Antitermination protein Q is a bacteriophage protein that lets RNA polymerase read through transcription terminators. The site considered here was a largely helical surface, with aromatic and aliphatic side chains set among charged ones.

Target sequence: MRDIQMVLNQWGAWASEGNSDVDWAPIAAGFKGLVPSTRKTRAQCCDDDGFAIDAAVLRLKKYNPYYFQLIVMHYIKASALRAMGTKLGISHNEVSKRLQAAEGFIEGVLAVSGVTLELDKCVQKEIINKVA

Starting binder, a 93-residue minibinder: SSDEEKMARARELAKKFGRRLSEMSGKDERSIANALWRNMRTTFLLYLAGMSLEEARELARKLGEGLFRKVLGYVDEELLDEAVDRFMEIVKS

Co-folded model of the target and the binder:
């Protein structure tokens, strides 16, 4: 089972933090984590995962542009739910409800499209290392 | 379809300026083009989510300045202005 919030957090970090600290040498994936740290660094997805998630997010935009706006505000602009509610004129509980619906849509698109992310491999390794 | 067409045009633009920056720096063309395209894509997503054209232009320029400094060690103002103008033409189209 994919943790869509973790996926979108890494996508958002990749879309925002990687772009503001452009690595001139993304020749090897290992250099992406060496960006100067004048900003808070979050774990970032790789480029291939980011592009795949972009496609699902654009499908959300076609379905519901308001849900798309929430995804970008929360995961790329890192806006808190309360700030989003103030800007949109709705309660933060309603923002949370709508954001969860948007997240579910994206998760559904990824699932039915058969998308495999590099992120999925890391989660599976952690699960295998633990005994239930 | 219009968003997908704009994304494809932005990718071609990134390849064009990636080649120019690679020729000027001796650094890997594909890596530079991918960085440019990632910057353009993020800016376009923010614009689609409600960022103004003025804000999108300012962001594109800021990200471009960062890339130029990383790749060249300086900012070629005329080349940066050209790249930003060409990208904003795609955004507005």
């Amino acid at each position: 089972m994919r943790d869509i919030q973790m996926v979108l957090n890494q996508w958002g970090a990749w879309a925002s933090e990687g772009n503001s600290d452009v690595d001139w040498a993304p020749i090897a994936a290992g250099f992406k984590g060496l960006v100067p740290s004048t900003r808070k660094t979050r774990a970032q997805c790789c480029d291939d995962d980011g592009f795949a998630i972009d496609a699902a997010v654009l499908r959300l935009k076609k379905y519901n542009p308001y849900y798309f706006q929430l995804i970008v505000m929360h995961y790329i602009k890192a806006s808190a739910l309360r700030a989003m509610g103030t800007k949109l004129g709705i309660s933060h509980n309603e923002v949370s409800k709508r954001l969860q619906a948007a997240e579910g849509f994206i998760e559904g698109v990824l699932a039915v499209s058969g998308v495999t992310l590099e992120l999925d491999k890391c989660v599976q390794k952690e699960i295998i290392n633990k005994v239930a | 379809s219009s968003d997908e067409e704009k994304m494809a045009r932005a990718r071609e633009l990134a390849k064009k300026f990636g080649r120019r920056l690679s020729e000027m720096s001796g650094k890997d063309e594909r890596s530079i083009a991918n960085a440019l395209w990632r910057n353009m894509r993020t800016t376009f997503l923010l614009y689609l989510a409600g960022m103004s054209l003025e804000e999108a232009r300012e962001l594109a320029r800021k990200l471009g300045e960062g890339l130029f400094r990383k790749v060249l060690g300086y900012v070629d103002e005329e080349l940066l202005d050209e790249a930003v103008d060409r990208f904003m033409e795609i955004v507005k189209s």

The binder met this site mainly through its second helix, which lay across the target's Trp14, Phe51 and Phe68, while its first helix reached the target's Leu58, Lys61 and Lys62. All structures and binding effects described here were predicted by computer, and none was measured. Each design was made from the current lead, initially the starting binder, and compared with it.

The first design carried K27N, and predicted affinity fell sharply. Lys27 sat in a binder loop without any lasting hold on the target, yet with asparagine there the binder could not be placed reliably. The contacts did not explain this loss.

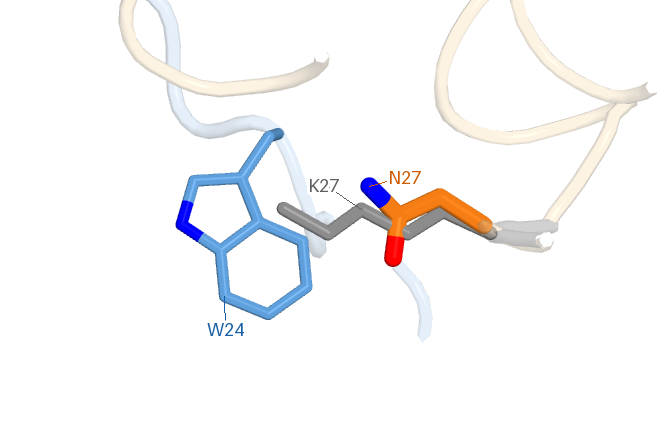
K27N near the target's Trp24, overlaid on the earlier pose, with the old side chain gray, the new one orange and target residues blue. In every panel, a dashed line is a polar contact in that particular model; the discussion ignores those that don't recur across predictions.

A49L, in the second helix, had a strongly negative predicted effect. The binder's Ala49 had rested against the target's Val72, its backbone hydrogen-bonded to Gln69. With leucine no dependable binding arrangement emerged, suggesting that the helix lay too close to the target for a larger side chain.

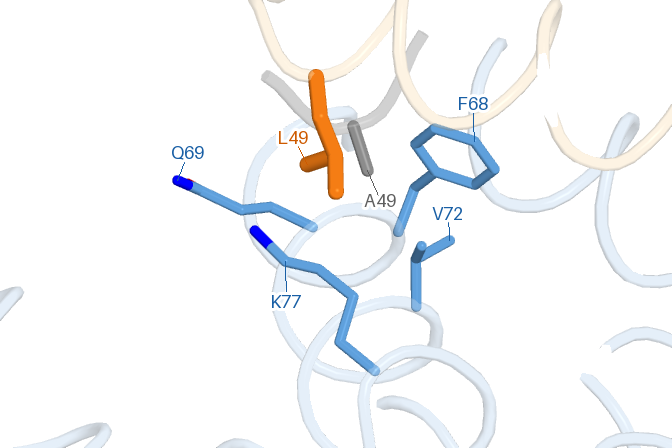
A49L with the target's Phe68, Gln69, Val72 and Lys77.

With L45N, one turn back along that helix, predicted affinity dropped steeply. Leu45 had touched the target's Phe68, whereas the asparagine variant had no well-defined pose. A polar amide was probably a poor partner for this hydrophobic surface.

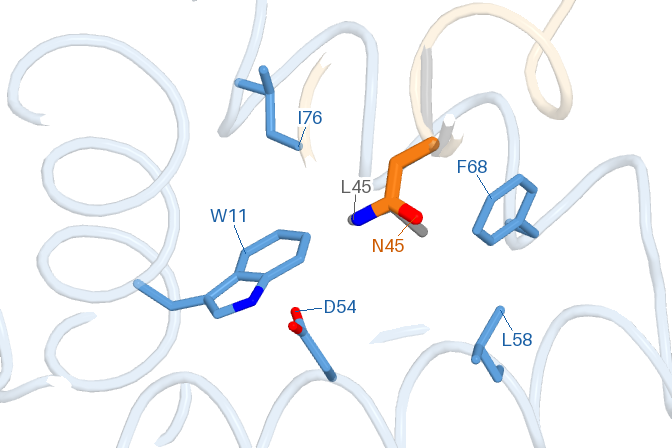
L45N overlaid on the earlier pose, with the target's Trp11, Leu58 and Phe68.

L45F changed the same position, and predicted affinity rose. Where leucine had reached only the target's Phe68, phenylalanine also met Trp11, Asp54, Val57, Leu58 and Ile76. The ring appeared to fill a mostly hydrophobic pocket, outweighing a lost contact between the binder's Arg41 and the target's Phe51. This design became the current lead.

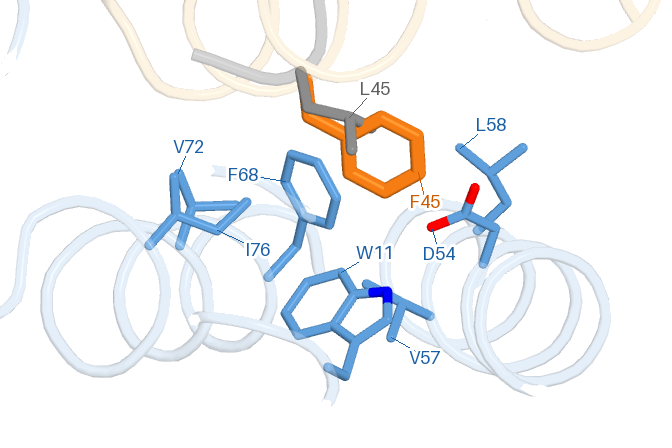
L45F among the target's Trp11, Val57, Leu58, Phe68 and Ile76.

The predicted effect of R38T, also in the second helix, was negative. Arg38 had lain against the target's Trp14 and Gly18 and formed a salt bridge with Asp47; the short, neutral threonine touched Glu17 and Gly18 instead. The binder shifted, and its Arg41 lost a salt bridge to the target's Asp54. New contacts from the first helix to the target's Leu58 apparently did not compensate.

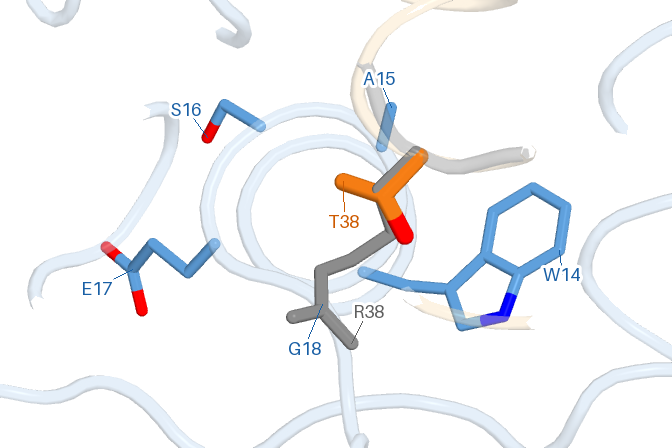
R38T with the target's Trp14, Glu17 and Gly18, the old binder overlaid on the new pose.

A49Q brought a large fall in predicted affinity. Glutamine touched the target's Gln69, Val72 and Lys77, but alanine's backbone hydrogen bond disappeared, as did the contact between the binder's Leu46 and the target's Lys77. Since polar glutamine and nonpolar leucine both fared badly, size was the likely difficulty.

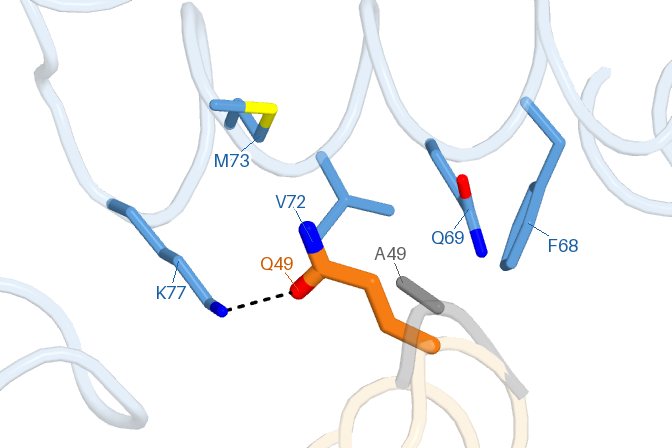
A49Q with the target's Gln69, Val72 and Lys77.

Predicted affinity fell with R38L. Leucine preserved arginine's contact with the target's Trp14, but missed Gly18 and could not pair with Asp47. Hydrophobic contact alone seemed an incomplete substitute for a long, positively charged side chain.

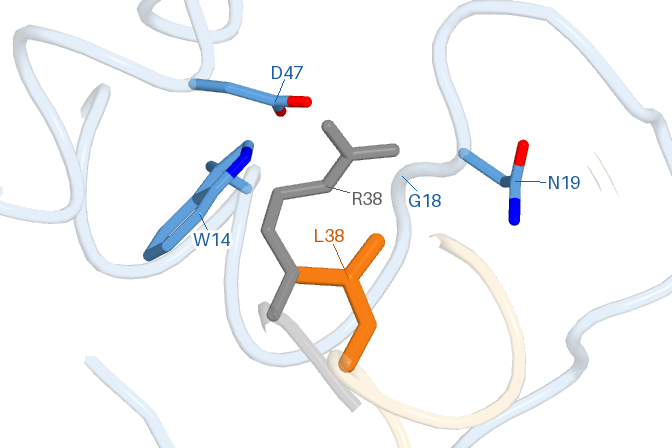
R38L with the target's Trp14, Gly18 and Asp47.

F45V had a large negative predicted effect. Valine touched only the target's Phe68, leaving the rest of the pocket vacant. Together with the leucine result, this suggested that the position rewarded bulk as well as hydrophobicity.

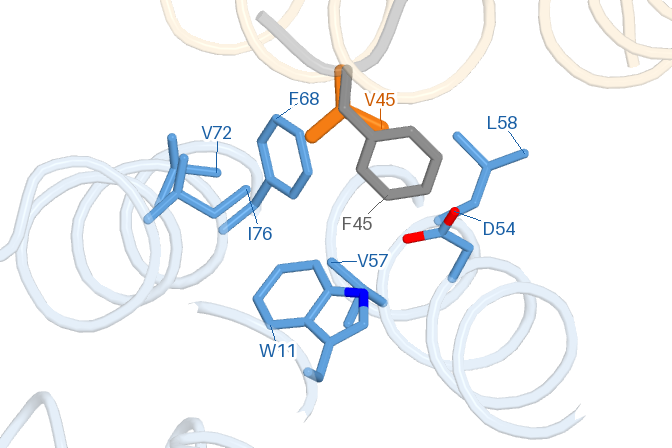
F45V among the target's Trp11, Val57, Leu58, Phe68 and Ile76.

The next design combined L63P and G66V in the third helix, and the predicted effect was positive. Leu63 had touched the target's Val22 and Gly66 had grazed it, but neither replacement made a persistent contact. Elsewhere, the binder's Arg11 reached the target's Phe51, and its Asn34 hydrogen-bonded to Asp47. The benefit may therefore have been indirect, and could not be assigned to either mutation alone. Both entered the current lead.

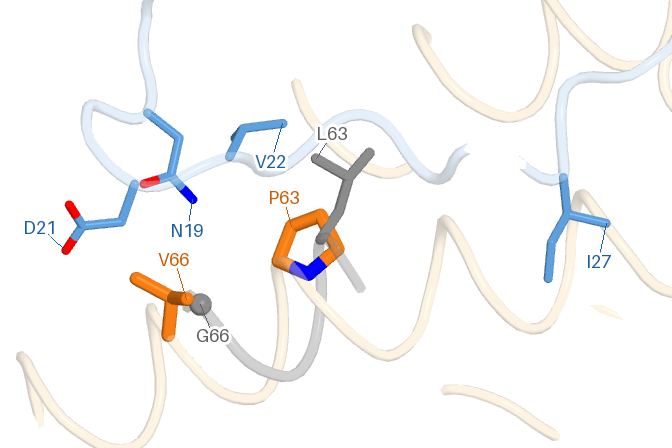
L63P and G66V near the target's Asn19, Asp21, Val22 and Ile27.

R41T, in the second helix, raised predicted affinity. Arginine had touched the target's Trp14 and formed a salt bridge with Asp54; threonine kept only a contact with Asp54. The binder's Asp3 gained the target's Leu58, while its Arg11 left Phe51. These contacts offered no clear explanation, although a compact polar residue may have fitted more easily beside the acid. The mutation was retained.

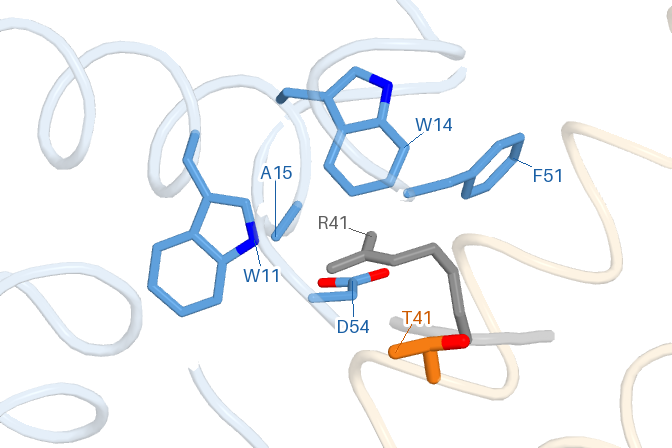
R41T with the target's Trp14, Phe51 and Asp54.

When R38E and A49Q were introduced together, predicted affinity fell heavily. In the current lead, Arg38 touched the target's Trp14, Ala15 and Gly18, hydrogen-bonded to Asn19 and paired with Asp47, while Ala49 touched Val72. The double mutant could not be positioned with confidence. Glutamate might have repelled the target's Asp47, but A49Q had already been damaging alone, so the share due to charge reversal was unknown.

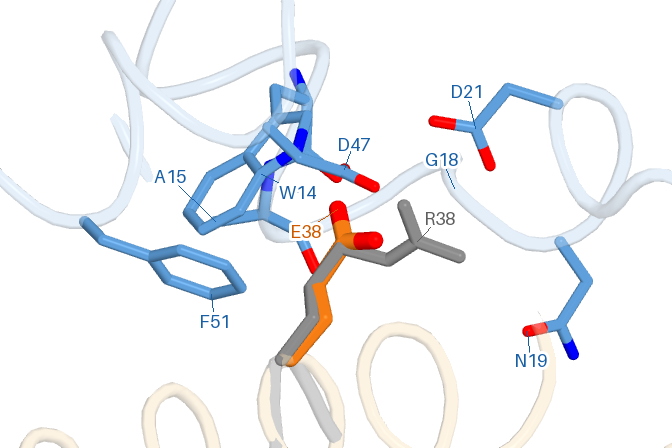
R38E overlaid on the earlier pose, with the target's Trp14, Asn19 and Asp47.

R38L was then tried in this newer background, and its predicted effect was strongly negative. Leucine could supply neither the hydrogen bond to the target's Asn19 nor the salt bridge to Asp47, and this time no reliable pose remained. The same mutation could thus carry different costs in different leads.

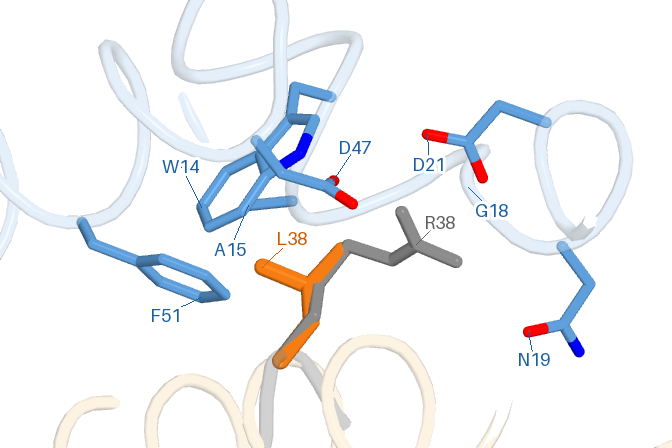
R38L overlaid on the earlier pose, with the target's Trp14, Asn19 and Asp47.

With W37F, in the second helix, predicted affinity rose. Both tryptophan and phenylalanine lay against the target's Phe51, so the contacts did not reveal why. The smaller ring may simply have fitted its aromatic partner better. This design became the current lead.

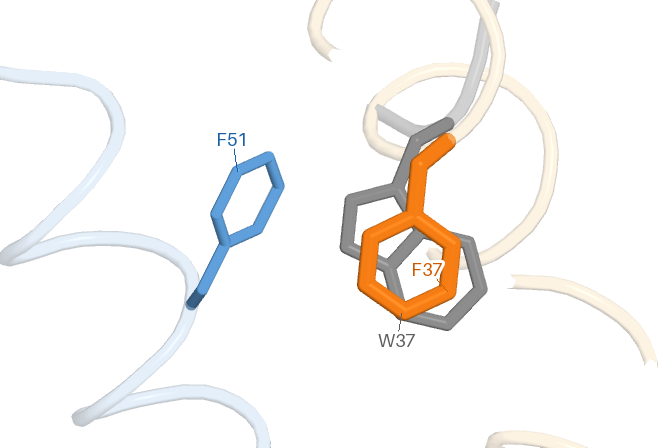
W37F beside the target's Phe51.

L46P lowered predicted affinity greatly. Leu46 had leaned on the target's Lys77, and the proline variant found no convincing pose. Proline lacks the backbone amide hydrogen needed within a helix, so it probably distorted the segment bearing the binder's Phe45.

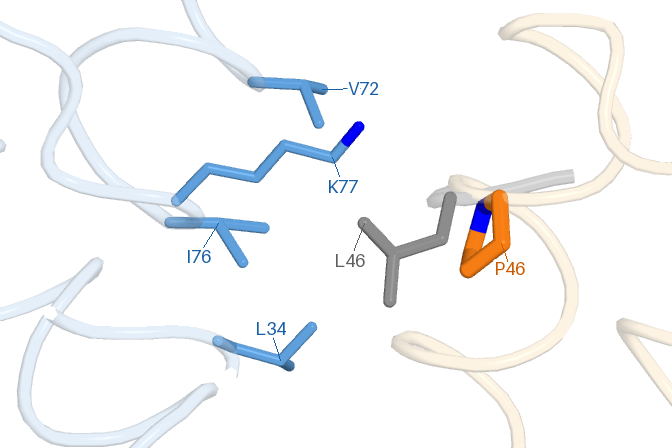
L46P overlaid on the earlier pose, with the target's Val72, Ile76 and Lys77.

The pairing of E4M in the first helix with R30E in the second had a strongly negative predicted effect. Methionine kept glutamate's contact with the target's Leu58 and added Ala55. At binder position 30, however, the salt bridge to the target's Asp48 vanished, and the binder's Asn34 also lost the target's Phe51. Replacing an attraction with like charges was a plausible cause, but the mutations were not tested separately.

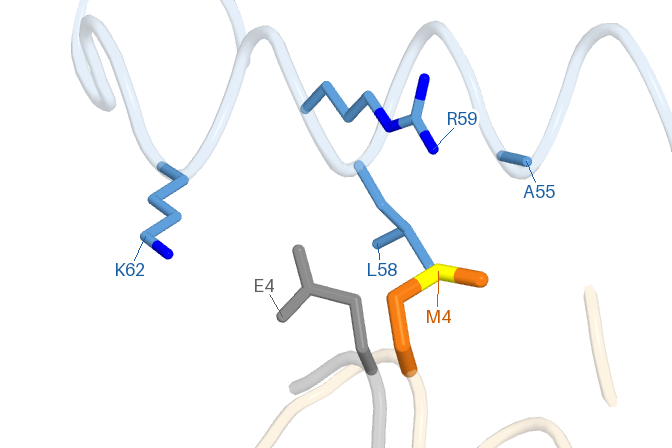
E4M with the target's Ala55, Leu58, Arg59 and Lys62.

V71A, in the third helix, left predicted affinity essentially unchanged. The pose shifted, and alanine touched the target's Trp24 as valine had, suggesting that this contact did not require the larger side chain. The current lead kept valine.

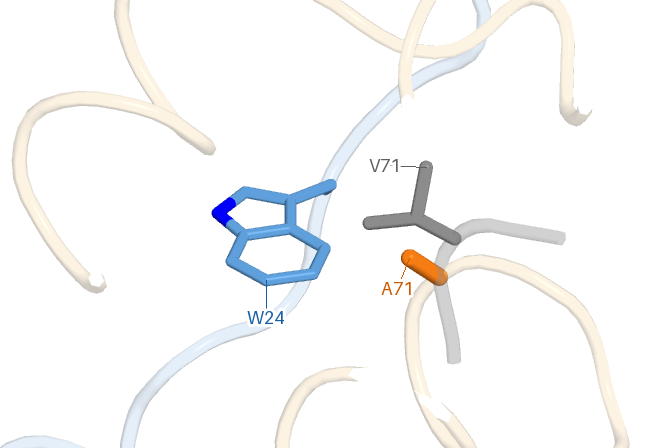
V71A beside the target's Trp24.

Predicted affinity fell sharply with R38I, which left the binder's placement uncertain. In this lead Arg38 touched the target's Trp14 and Gly18 without a steady salt bridge, so pairing with Asp47 could not be the whole reason arginine was favored. Its length and flexibility, which branched isoleucine lacks, probably mattered too.

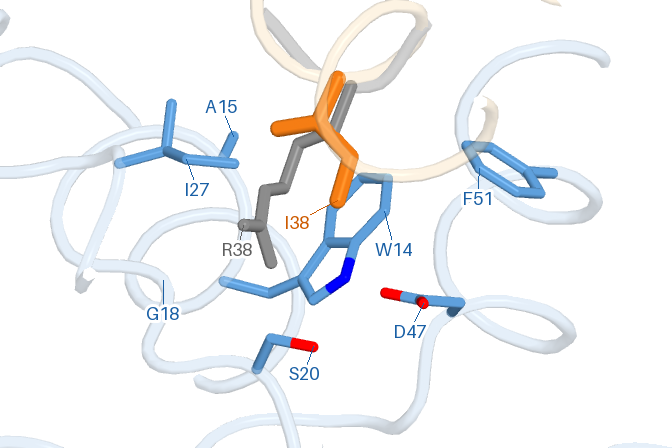
R38I overlaid on the earlier pose, with the target's Trp14, Gly18 and Asp47.

The predicted effect of A35G, in the second helix, was about neutral. Glycine gave up alanine's contact with the target's Trp24, and the binder's Leu67 and Val71 lost that ring as well. This loop residue of the target therefore seemed to contribute little. The mutation was not carried forward.

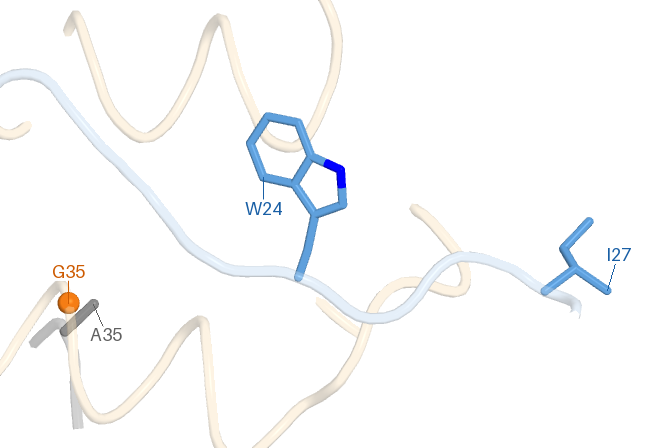
A35G near the target's Trp24 and Ile27.

The best design overall was the lead established by W37F, which also carried R41T, L45F, L63P and G66V. Its predicted affinity was far above that of the starting binder, and its interface was modelled with confidence.

Final sequence: SSDEEKMARARELAKKFGRRLSEMSGKDERSIANALFRNMTTTFFLYLAGMSLEEARELARKPGEVLFRKVLGYVDEELLDEAVDRFMEIVKS

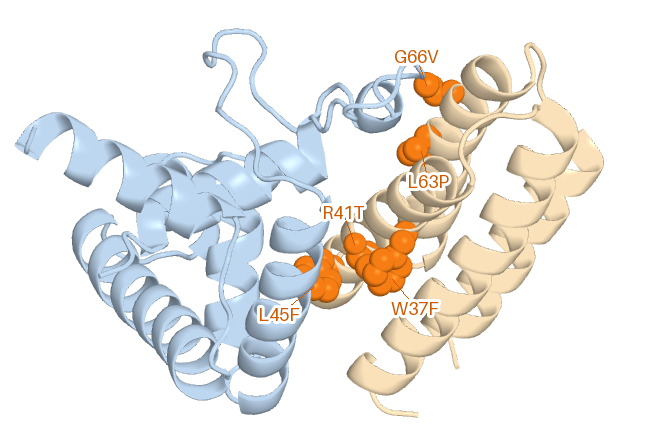
The final complex, with the target pale blue, the binder pale orange and side chains that differ from the start shown as orange spheres.

For this target, the predictions favored an interface carried by the binder's second helix. At binder position 45 they favored a large aromatic ring, filling the pocket lined by the target's Trp11, Val57, Leu58 and Phe68. Phenylalanine was preferred to tryptophan at position 37, against the target's Phe51, and threonine to arginine at position 41, where it hydrogen-bonded to the target's Asp54 in the final model. Position 38 was best left as arginine beside the target's Trp14 and Gly18, and position 49 as a small alanine against Val72. A positive charge at binder position 30, facing the target's Asp48, appeared useful on less direct evidence, whereas contacts with the target's Trp24 seemed negotiable.

The predictions disfavored smaller or polar residues at binder position 45, shorter ones at 38, bulkier ones at 49 and proline at 46. They also disfavored asparagine in place of the binder's Lys27, even though that residue made no steady contact with the target.